Student: What surface does this minibinder cover? The target is a lipocalin-like domain-containing protein from Dokdonia.

Target: MKNKFLLLAFLMLAFAKMGNTQTSAFTTDDVSGVYSKGFETTSENAKFNTSTKFTRSLILSPNGRFEYHNFRQLKGQEEEHWWARGNWRLEGKVVFFTTTKDDINDQFTIDLNNTKARFFKKSPRSKSPKIQPTYIRFFESDYSLTKNLKLPKTDE

Starting binder: QSSRGRRVVLSVGGREQEFPGVLSDEILAKIQDRAKKLAKKQGADVAEEFLVFIANSQKDVPDDVDEEVRAVLNQQALKVINAVDEDIKALAKQ

Backbone model:
Amino acid sequence: MKNKFLLLAFLMLAFAKMGNTQTSAFTTDDVSGVYSKGFETTSENAKFNTSTKFTRSLILSPNGRFEYHNFRQLKGQEEEHWWARGNWRLEGKVVFFTTTKDDINDQFTIDLNNTKARFFKKSPRSKSPKIQPTYIRFFESDYSLTKNLKLPKTDE
Amino acid sequence: QSSRGRRVVLSVGGREQEFPGVLSDEILAKIQDRAKKLAKKQGADVAEEFLVFIANSQKDVPDDVDEEVRAVLNQQALKVINAVDEDIKALAKQ
Repeated sequence: MKNKFLLLAFLMLAFAKMGNTQTSAFTTDDVSGVYSKGFETTSENAKFNTSTKFTRSLILSPNGRFEYHNFRQLKGQEEEHWWARGNWRLEGKVVFFTTTKDDINDQFTIDLNNTKARFFKKSPRSKSPKIQPTYIRFFESDYSLTKNLKLPKTDE
Repeated sequence: QSSRGRRVVLSVGGREQEFPGVLSDEILAKIQDRAKKLAKKQGADVAEEFLVFIANSQKDVPDDVDEEVRAVLNQQALKVINAVDEDIKALAKQ
């Protein structure tokens, strides 16, 4: 009978499942989405006029790709944009970012390799009625502008 | 409503202004000093207008901004402070 190959195939599938059972507190569906933070302020009186706009955004796509966008505009200056892209993966609550040489070009100039963030989401078993936003917080990066950056999840 | 992080209140000429918080202690000290000089030279209303302008330029800034945002906002405040310094010097020359 074909039992020898079926048994081997079953063991390979069981071994693959055991290798994939590294504990994750969350699924990729929990973490996938859009994370952004920004503000715009203006101030004007008879003598002075200032305007400042900043946006930071991160897209974690379900296919394991990410895109990061840093936007700045100061009064009297052109819009300034910085972009990163690459791959993300989840282990437990930790999101690992990689940027490879093929991810970098004239538009995507930021390298987020060796960058890590932690995902936070209110437990479904929490008895608090308080709204606690879902967010991601960077805690390790060679790129200084992401260090300690906290981004709330802004999609549904 | 946990709130907007650290708040610093500056008081000049009986007027108070709260600053939501990305400005360094050095910049806040310069703001206080120039507001006092403005109040002496041009009155409390002018000093309050200066305080309100800078505070409004910081309005709605999130609590946990990155170092780039913090540096830019402090540099903008310093530019206003320096322009006020030039006005104060001009008044002193008659």

Tutor: Mostly a face of beta strands, covered by the binder's second and third helices and the loop between them. Every structure and binding change here comes from computation, with nothing measured. Each round mutates the template, the best design so far, and is compared with it.

Student: The binder's loop residue Asp60 grazes target Phe39. With glycine in place of Asp60, should we expect improvement?

Tutor: No, expect a large decline, with no reliable pose. So faint a contact doesn't explain that.

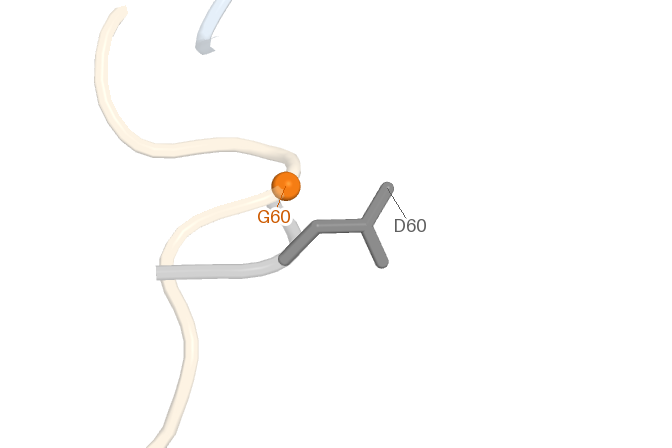
Glycine in place of Asp60, with old side chains gray, new ones orange and target residues blue, though none is near enough to draw here. These views use one predicted model apiece and draw its polar contacts as dashes; only those that persist from model to model count as bonds in the text.

Student: Asn56, in the binder's second helix, brushes target Thr41, Thr42 and Ser43. Tell me whether tyrosine in place of Asn56 affects binding.

Tutor: It seems to: predicted binding weakens sharply, and the pose becomes uncertain. The ring may be too bulky beside that strand.

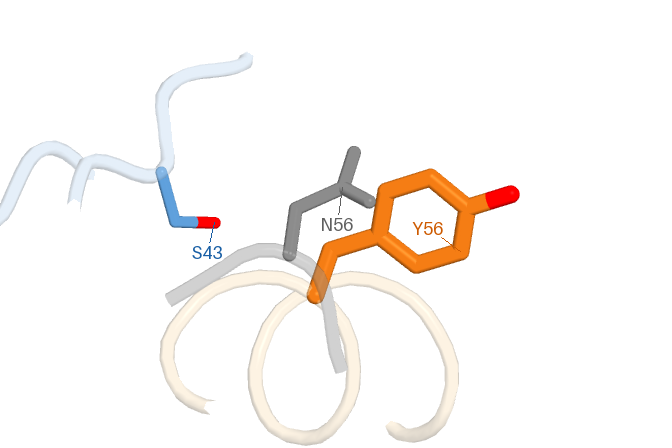
Tyrosine in place of Asn56, near target Ser43.

Student: The binder's loop residue Asp66 forms a salt bridge with target Arg56, and third-helix Val69 rests on target Phe39 and Phe54. Summarise the consequence of glycine in place of Asp66 with leucine in place of Val69.

Tutor: Greatly reduced predicted binding, without a dependable pose. Lost charge pairing or crowding could be responsible.

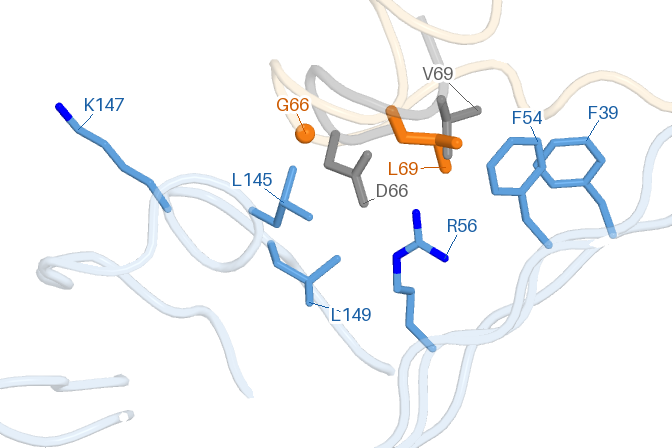
Glycine at 66 and leucine at 69, overlaid on the template's pose near target Phe39, Phe54 and Arg56.

Student: Should we avoid combining valine in place of Ile31, glycine in place of Asp60 and glutamate in place of Asp64? First-helix Ile31 has no steady contact, Asp60 grazes target Phe39, and loop residue Asp64 makes a salt bridge and backbone hydrogen bond with target Lys37.

Tutor: Yes, predicted binding drops steeply, and no clear pose emerges. Glycine 60 already fares badly alone in this template, so the others may be blameless.

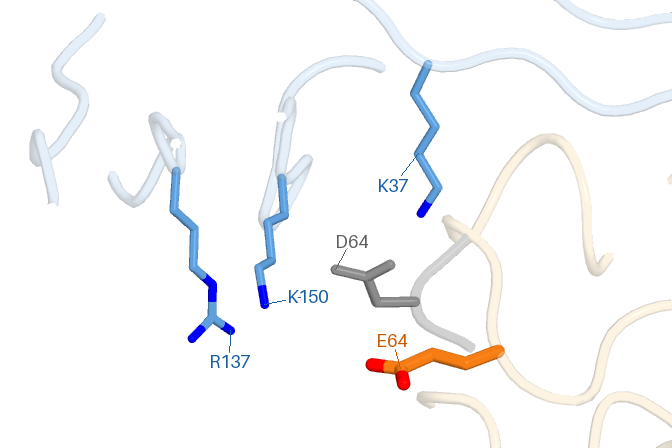
Glutamate in place of Asp64, near target Lys37, Arg137 and Lys150.

Student: Take alanine in place of Val46, glutamate in place of Asp64 and tryptophan in place of Glu67. Asp64 holds target Lys37, while second-helix Val46 and third-helix Glu67 lack steady contacts. Does this weaken or strengthen binding?

Tutor: It strengthens predicted binding, and all three mutations enter the template. Glu64 pairs with target Arg137, and Trp67 lies against target Ser144 and Leu145, hydrogen-bonding to the serine. Ala46 makes no steady contact. Binder Asp66 also gains contact with target Leu145, and binder Glu68 with target Phe54. The longer acid and broad ring plausibly extend the interface, though neither is isolated.

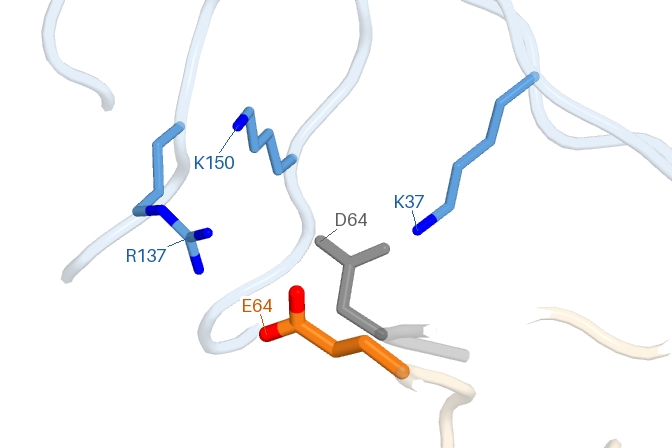
Glutamate in place of Asp64, beside target Lys37, Arg137 and Lys150.

Student: Asp60 now skims target Phe39, Glu40 and Thr41, and third-helix Ile88 has no lasting contact. In which direction does glycine in place of Asp60, with leucine in place of Ile88, push binding?

Tutor: Upward, in the prediction, and both are kept. Gly60 only grazes target Phe39 and Leu88 stays off the interface, so contacts don't explain the gain. Glycine's effect seems to depend on the surrounding sequence.

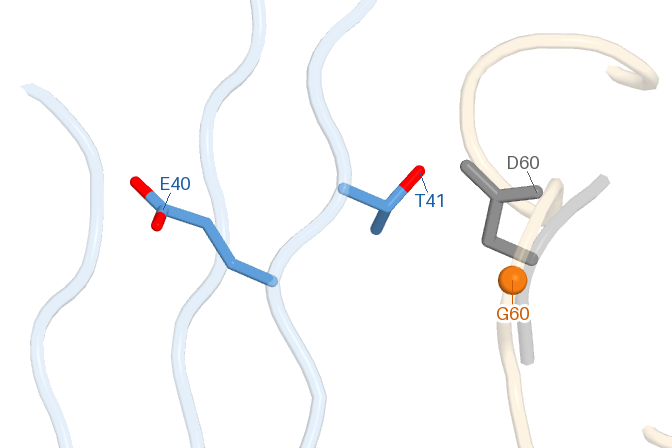
Glycine in place of Asp60, near target Glu40 and Thr41.

Student: Binder Asp66 still pairs with target Arg56. If we introduced tyrosine in place of Asp66, should we expect improvement?

Tutor: No, expect a large decline and an unresolved pose. This lone mutation suggests the position needs a negative charge, a small side chain, or both.

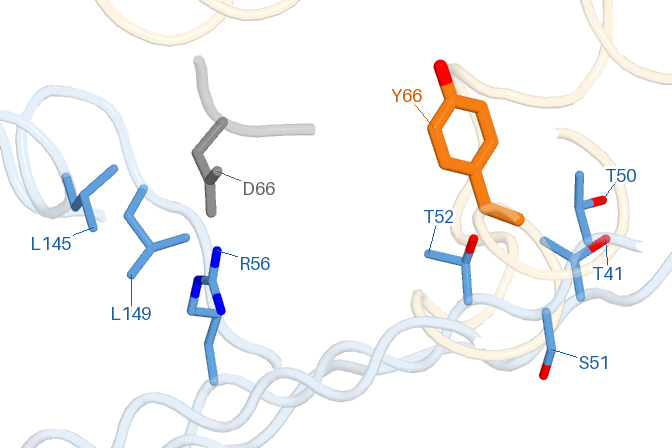
Tyrosine in place of Asp66, overlaid on the template's pose with target Arg56, Leu145 and Leu149.

Student: Tell me whether aspartate in place of Glu64, with glutamate in place of Trp67, affects binding. Glu64 has a salt bridge to target Arg137 and a backbone hydrogen bond with Lys37; Trp67 covers target Ser144 and Leu145.

Tutor: It seems to: predicted binding weakens. Asp64 keeps the hydrogen bond but its salt bridge shifts to target Lys37, and Glu67 merely brushes target Lys147. Since Ala46 remains, this reversal suggests that Glu64, Trp67 or both contribute to the earlier gain.

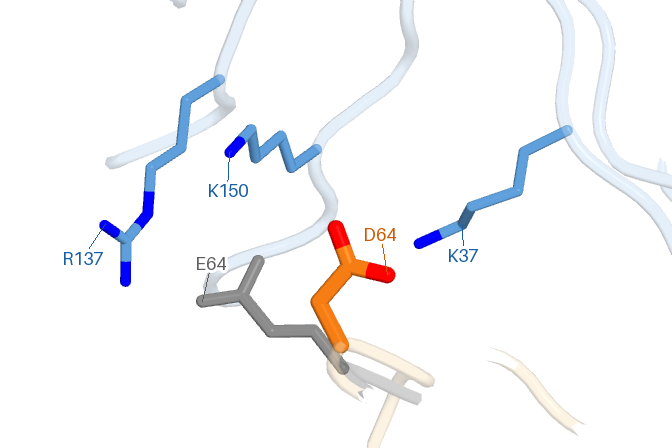
Aspartate in place of Glu64, near target Lys37, Arg137 and Lys150.

Student: Summarise the consequence of lysine in place of Asp66 and proline in place of Trp67, the partners of target Arg56 and of target Ser144 and Leu145, respectively.

Tutor: Much reduced predicted binding, with no trustworthy pose. Lysine probably repels the arginine, and proline removes the ring's broad contact.

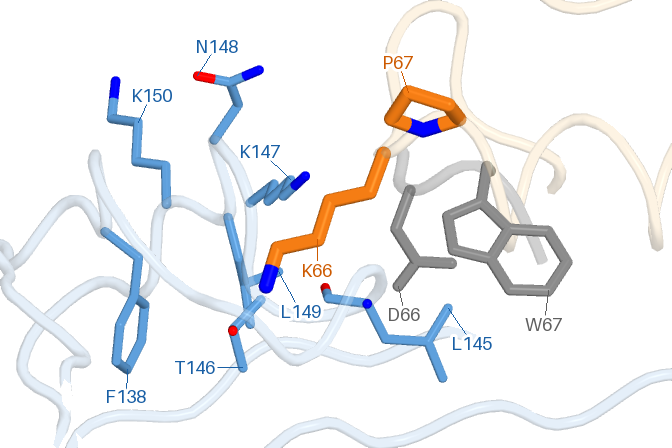
Lysine at 66 and proline at 67, overlaid on the template's pose near target Leu145, Lys147 and Lys150.

Student: Should glutamate in place of Gln58, lysine in place of Glu64 and tyrosine in place of Asp66 be avoided together? Second-helix Gln58 skims target Thr41, and the two acids pair with target Arg137 and Arg56.

Tutor: Yes, predicted binding plunges and the pose is unclear. Tyrosine 66 could account for that alone, though lysine 64 among positive charges is unlikely to help.

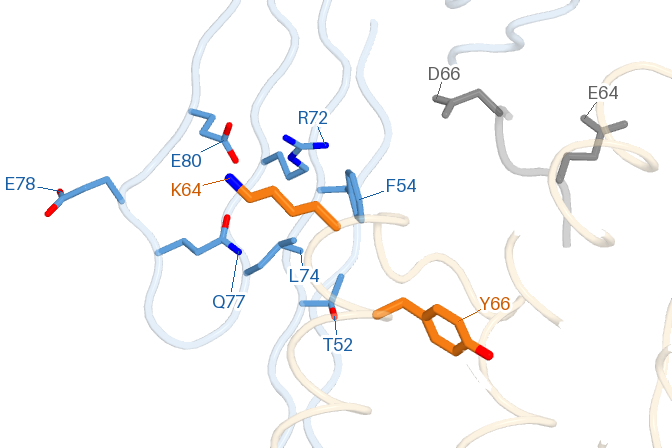
Lysine at 64 and tyrosine at 66, overlaid on the template's pose with target Phe54, Arg72 and Leu74.

Student: Second-helix Glu49 grazes target Asn45, and Trp67 covers target Ser144 and Leu145. Third-helix Glu68 bridges to target Arg56 and Arg72 and touches Phe54 and Leu145. Does combining lysine in place of Glu49, phenylalanine in place of Trp67 and threonine in place of Glu68 weaken or strengthen binding?

Tutor: It weakens predicted binding greatly, leaving no firm pose. Threonine cannot form those salt bridges, nor phenylalanine the ring's hydrogen bond, but their effects can't be separated.

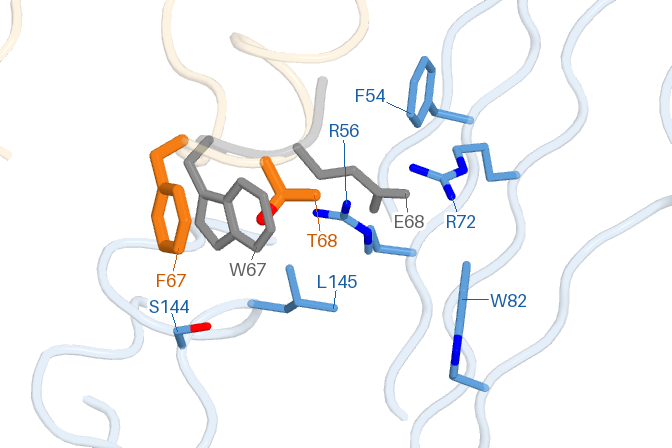
Phenylalanine at 67 and threonine at 68, near target Arg56, Arg72, Ser144 and Leu145.

Student: In which direction does aspartate in place of Glu68, with threonine in place of Val69, push binding? Glu68 holds those target arginines, and Val69 sits on target Phe39 and Phe54.

Tutor: Far downward in the model, with no settled pose. Aspartate keeps the charge but may fall short, while threonine puts a hydroxyl on a greasy patch.

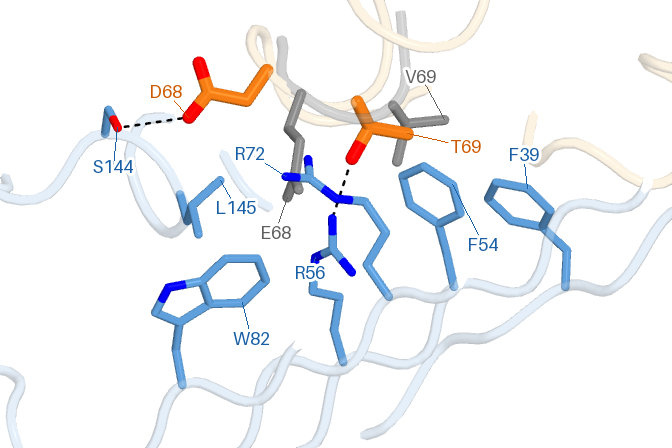
Aspartate at 68 and threonine at 69, near target Phe39, Phe54, Arg56 and Arg72.

Student: Gly60 skims target Phe39, and Glu68 pairs with target Arg56 and Arg72. With arginine in place of Gly60 and methionine in place of Glu68, should we expect improvement?

Tutor: No, expect a large decline and no convincing pose. Methionine offers length without charge. Position 68 may need both, although each replacement comes with other mutations.

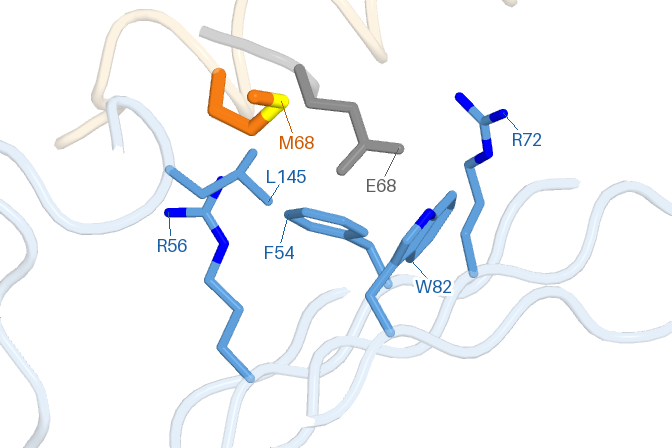
Methionine in place of Glu68, near target Phe54, Arg56 and Arg72.

Student: Loop residue Val65 has no steady target contact. Tell me whether alanine in place of Val65 affects binding.

Tutor: It seems to: predicted binding improves, and alanine joins the template without a steady contact of its own. Binder Leu73 now meets target Phe39, while binder Ser57 loses its backbone hydrogen bond with target Thr41 and Trp67 nestles less against target Ser144. Perhaps the smaller side chain lets the loop settle differently.

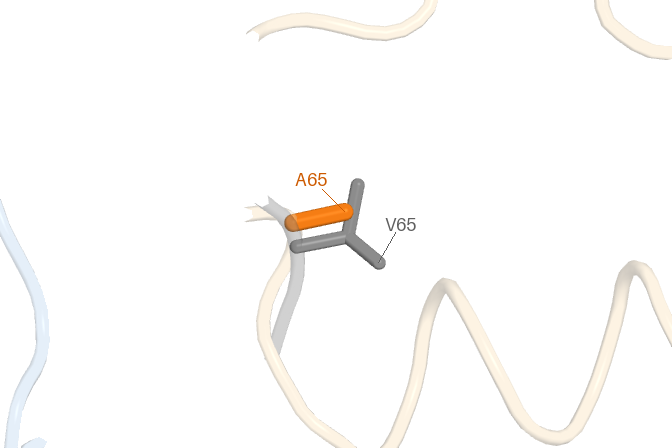
Alanine in place of Val65, with no target residue near enough to draw.

Student: Second-helix Phe53 lies across target Ser43, Glu44, Asn45, Phe48, Asn49 and Thr50, and third-helix Ala83 touches target Phe48. Summarise the consequence of leucine in place of Phe53 with glycine in place of Ala83.

Tutor: Strongly reduced predicted binding. Leu53 retains a backbone hydrogen bond with target Ser43 but no longer reaches Asn49 or Thr50. Gly83 loses target Phe48, and binder Glu49 loses target Asn45. Both smaller residues probably leave gaps, and glycine may loosen the helix.

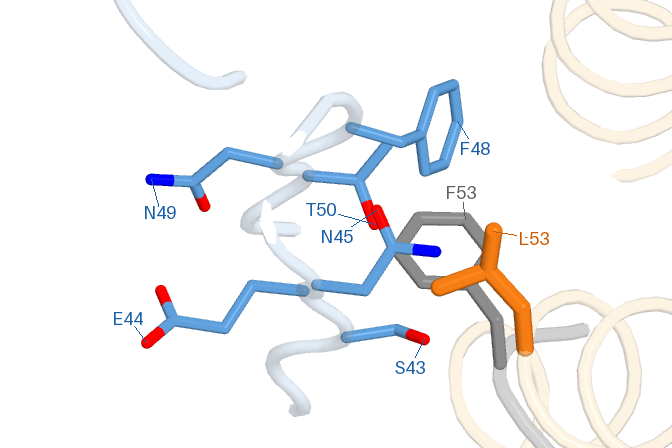
Leucine in place of Phe53, beside target Ser43, Phe48, Asn49 and Thr50.

Student: Loop residue Val61 leans on target Phe39, and Val69 on target Phe39 and Phe54. Should tyrosine in place of Val61 with methionine in place of Val69 be avoided?

Tutor: Yes, predicted binding drops heavily. Met69 still meets both rings, but Tyr61 hardly reaches target Phe39, and binder Pro62 leaves target Lys37. New hydrogen bonds, from binder Lys59 to target Thr41 and binder Glu68 to target Asn70, don't compensate. The extra bulk may displace the loop.

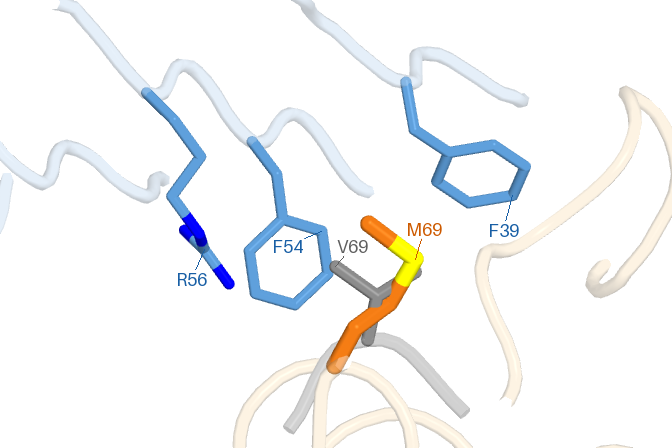
Methionine in place of Val69, near target Phe39, Phe54 and Arg56.

Student: Does alanine in place of Val61, that same partner of target Phe39, weaken or strengthen binding?

Tutor: It weakens predicted binding. Ala61 still touches the ring and Trp67 regains its packing against target Ser144, but a lone methyl probably buries less surface.

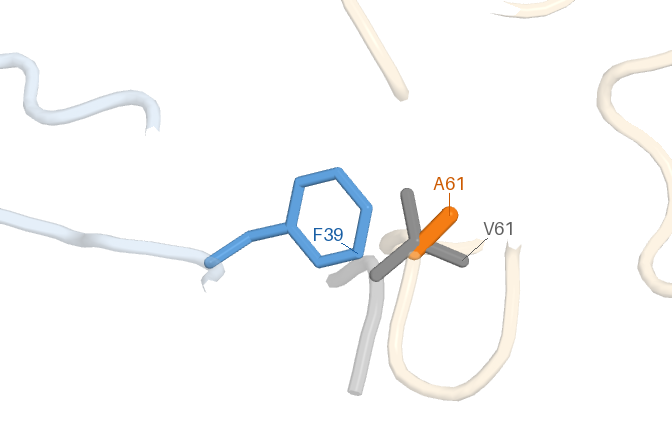
Alanine in place of Val61, beside target Phe39.

Student: Glu49 rests on target Asn45; in the third helix, Val72 meets target Phe54 and Leu74, and Val80 meets target Phe48. In which direction do glutamine in place of Glu49, phenylalanine in place of Val72 and isoleucine in place of Val80 push binding?

Tutor: Steeply downward in the prediction, without a credible pose. Larger side chains may overfill snug sites, though no single mutation can be blamed.

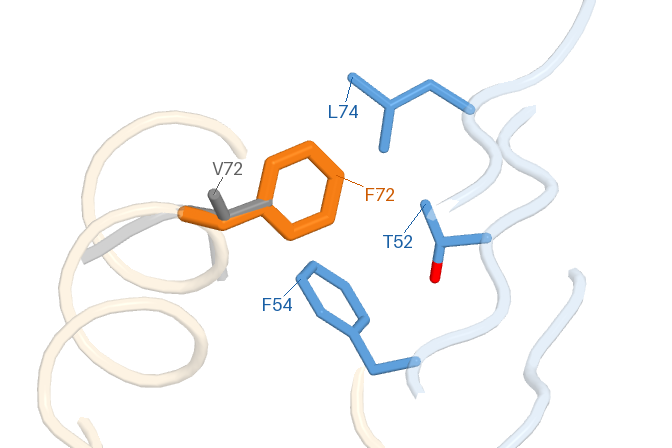
Phenylalanine in place of Val72, near target Thr52, Phe54 and Leu74.

Student: Which design comes out best, and what does this target want?

Tutor: The template from round fourteen, carrying Ala46, Gly60, Glu64, Ala65, Trp67 and Leu88. It has a confidently modelled interface and far better predicted binding than the start.

Final binder: QSSRGRRVVLSVGGREQEFPGVLSDEILAKIQDRAKKLAKKQGADAAEEFLVFIANSQKGVPDEADWEVRAVLNQQALKVINAVDEDLKALAKQ

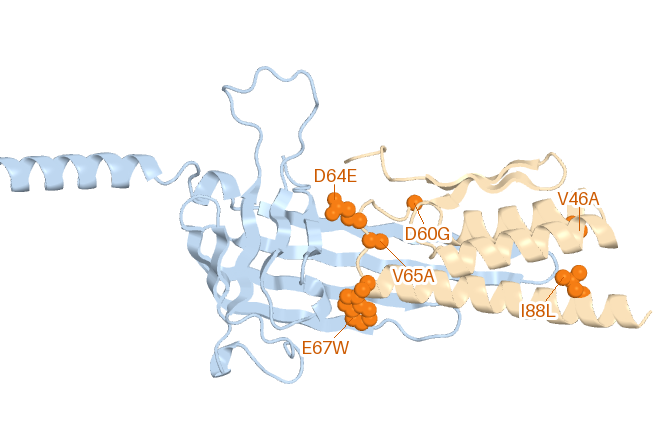
The final complex, with the target pale blue, the binder pale orange and mutated side chains as orange spheres.

Tutor: The predictions favor acids facing the target's positive patch: binder Glu64 toward Arg137 and Lys150, Asp66 toward Arg56, and Glu68 toward Arg56 and Arg72. They favor broad rings too, with binder Trp67 on target Ser144 and Leu145, and binder Phe53 along the target stretch from Ser43 to Thr50.

The target's exposed phenylalanines seem to suit compact nonpolar partners: binder Val61, Val69, Val72 and Leu73 over Phe39 and Phe54, and binder Val80 and Ala83 over Phe48. Alanine is preferred to valine at binder position 65.

The predictions argue against tyrosine at binder position 56 or 66 and against trimming Val61. Less certainly, because those mutations come in groups, they discourage removing or reversing the interface acids, shortening Glu68, shrinking Phe53 or enlarging the interface valines.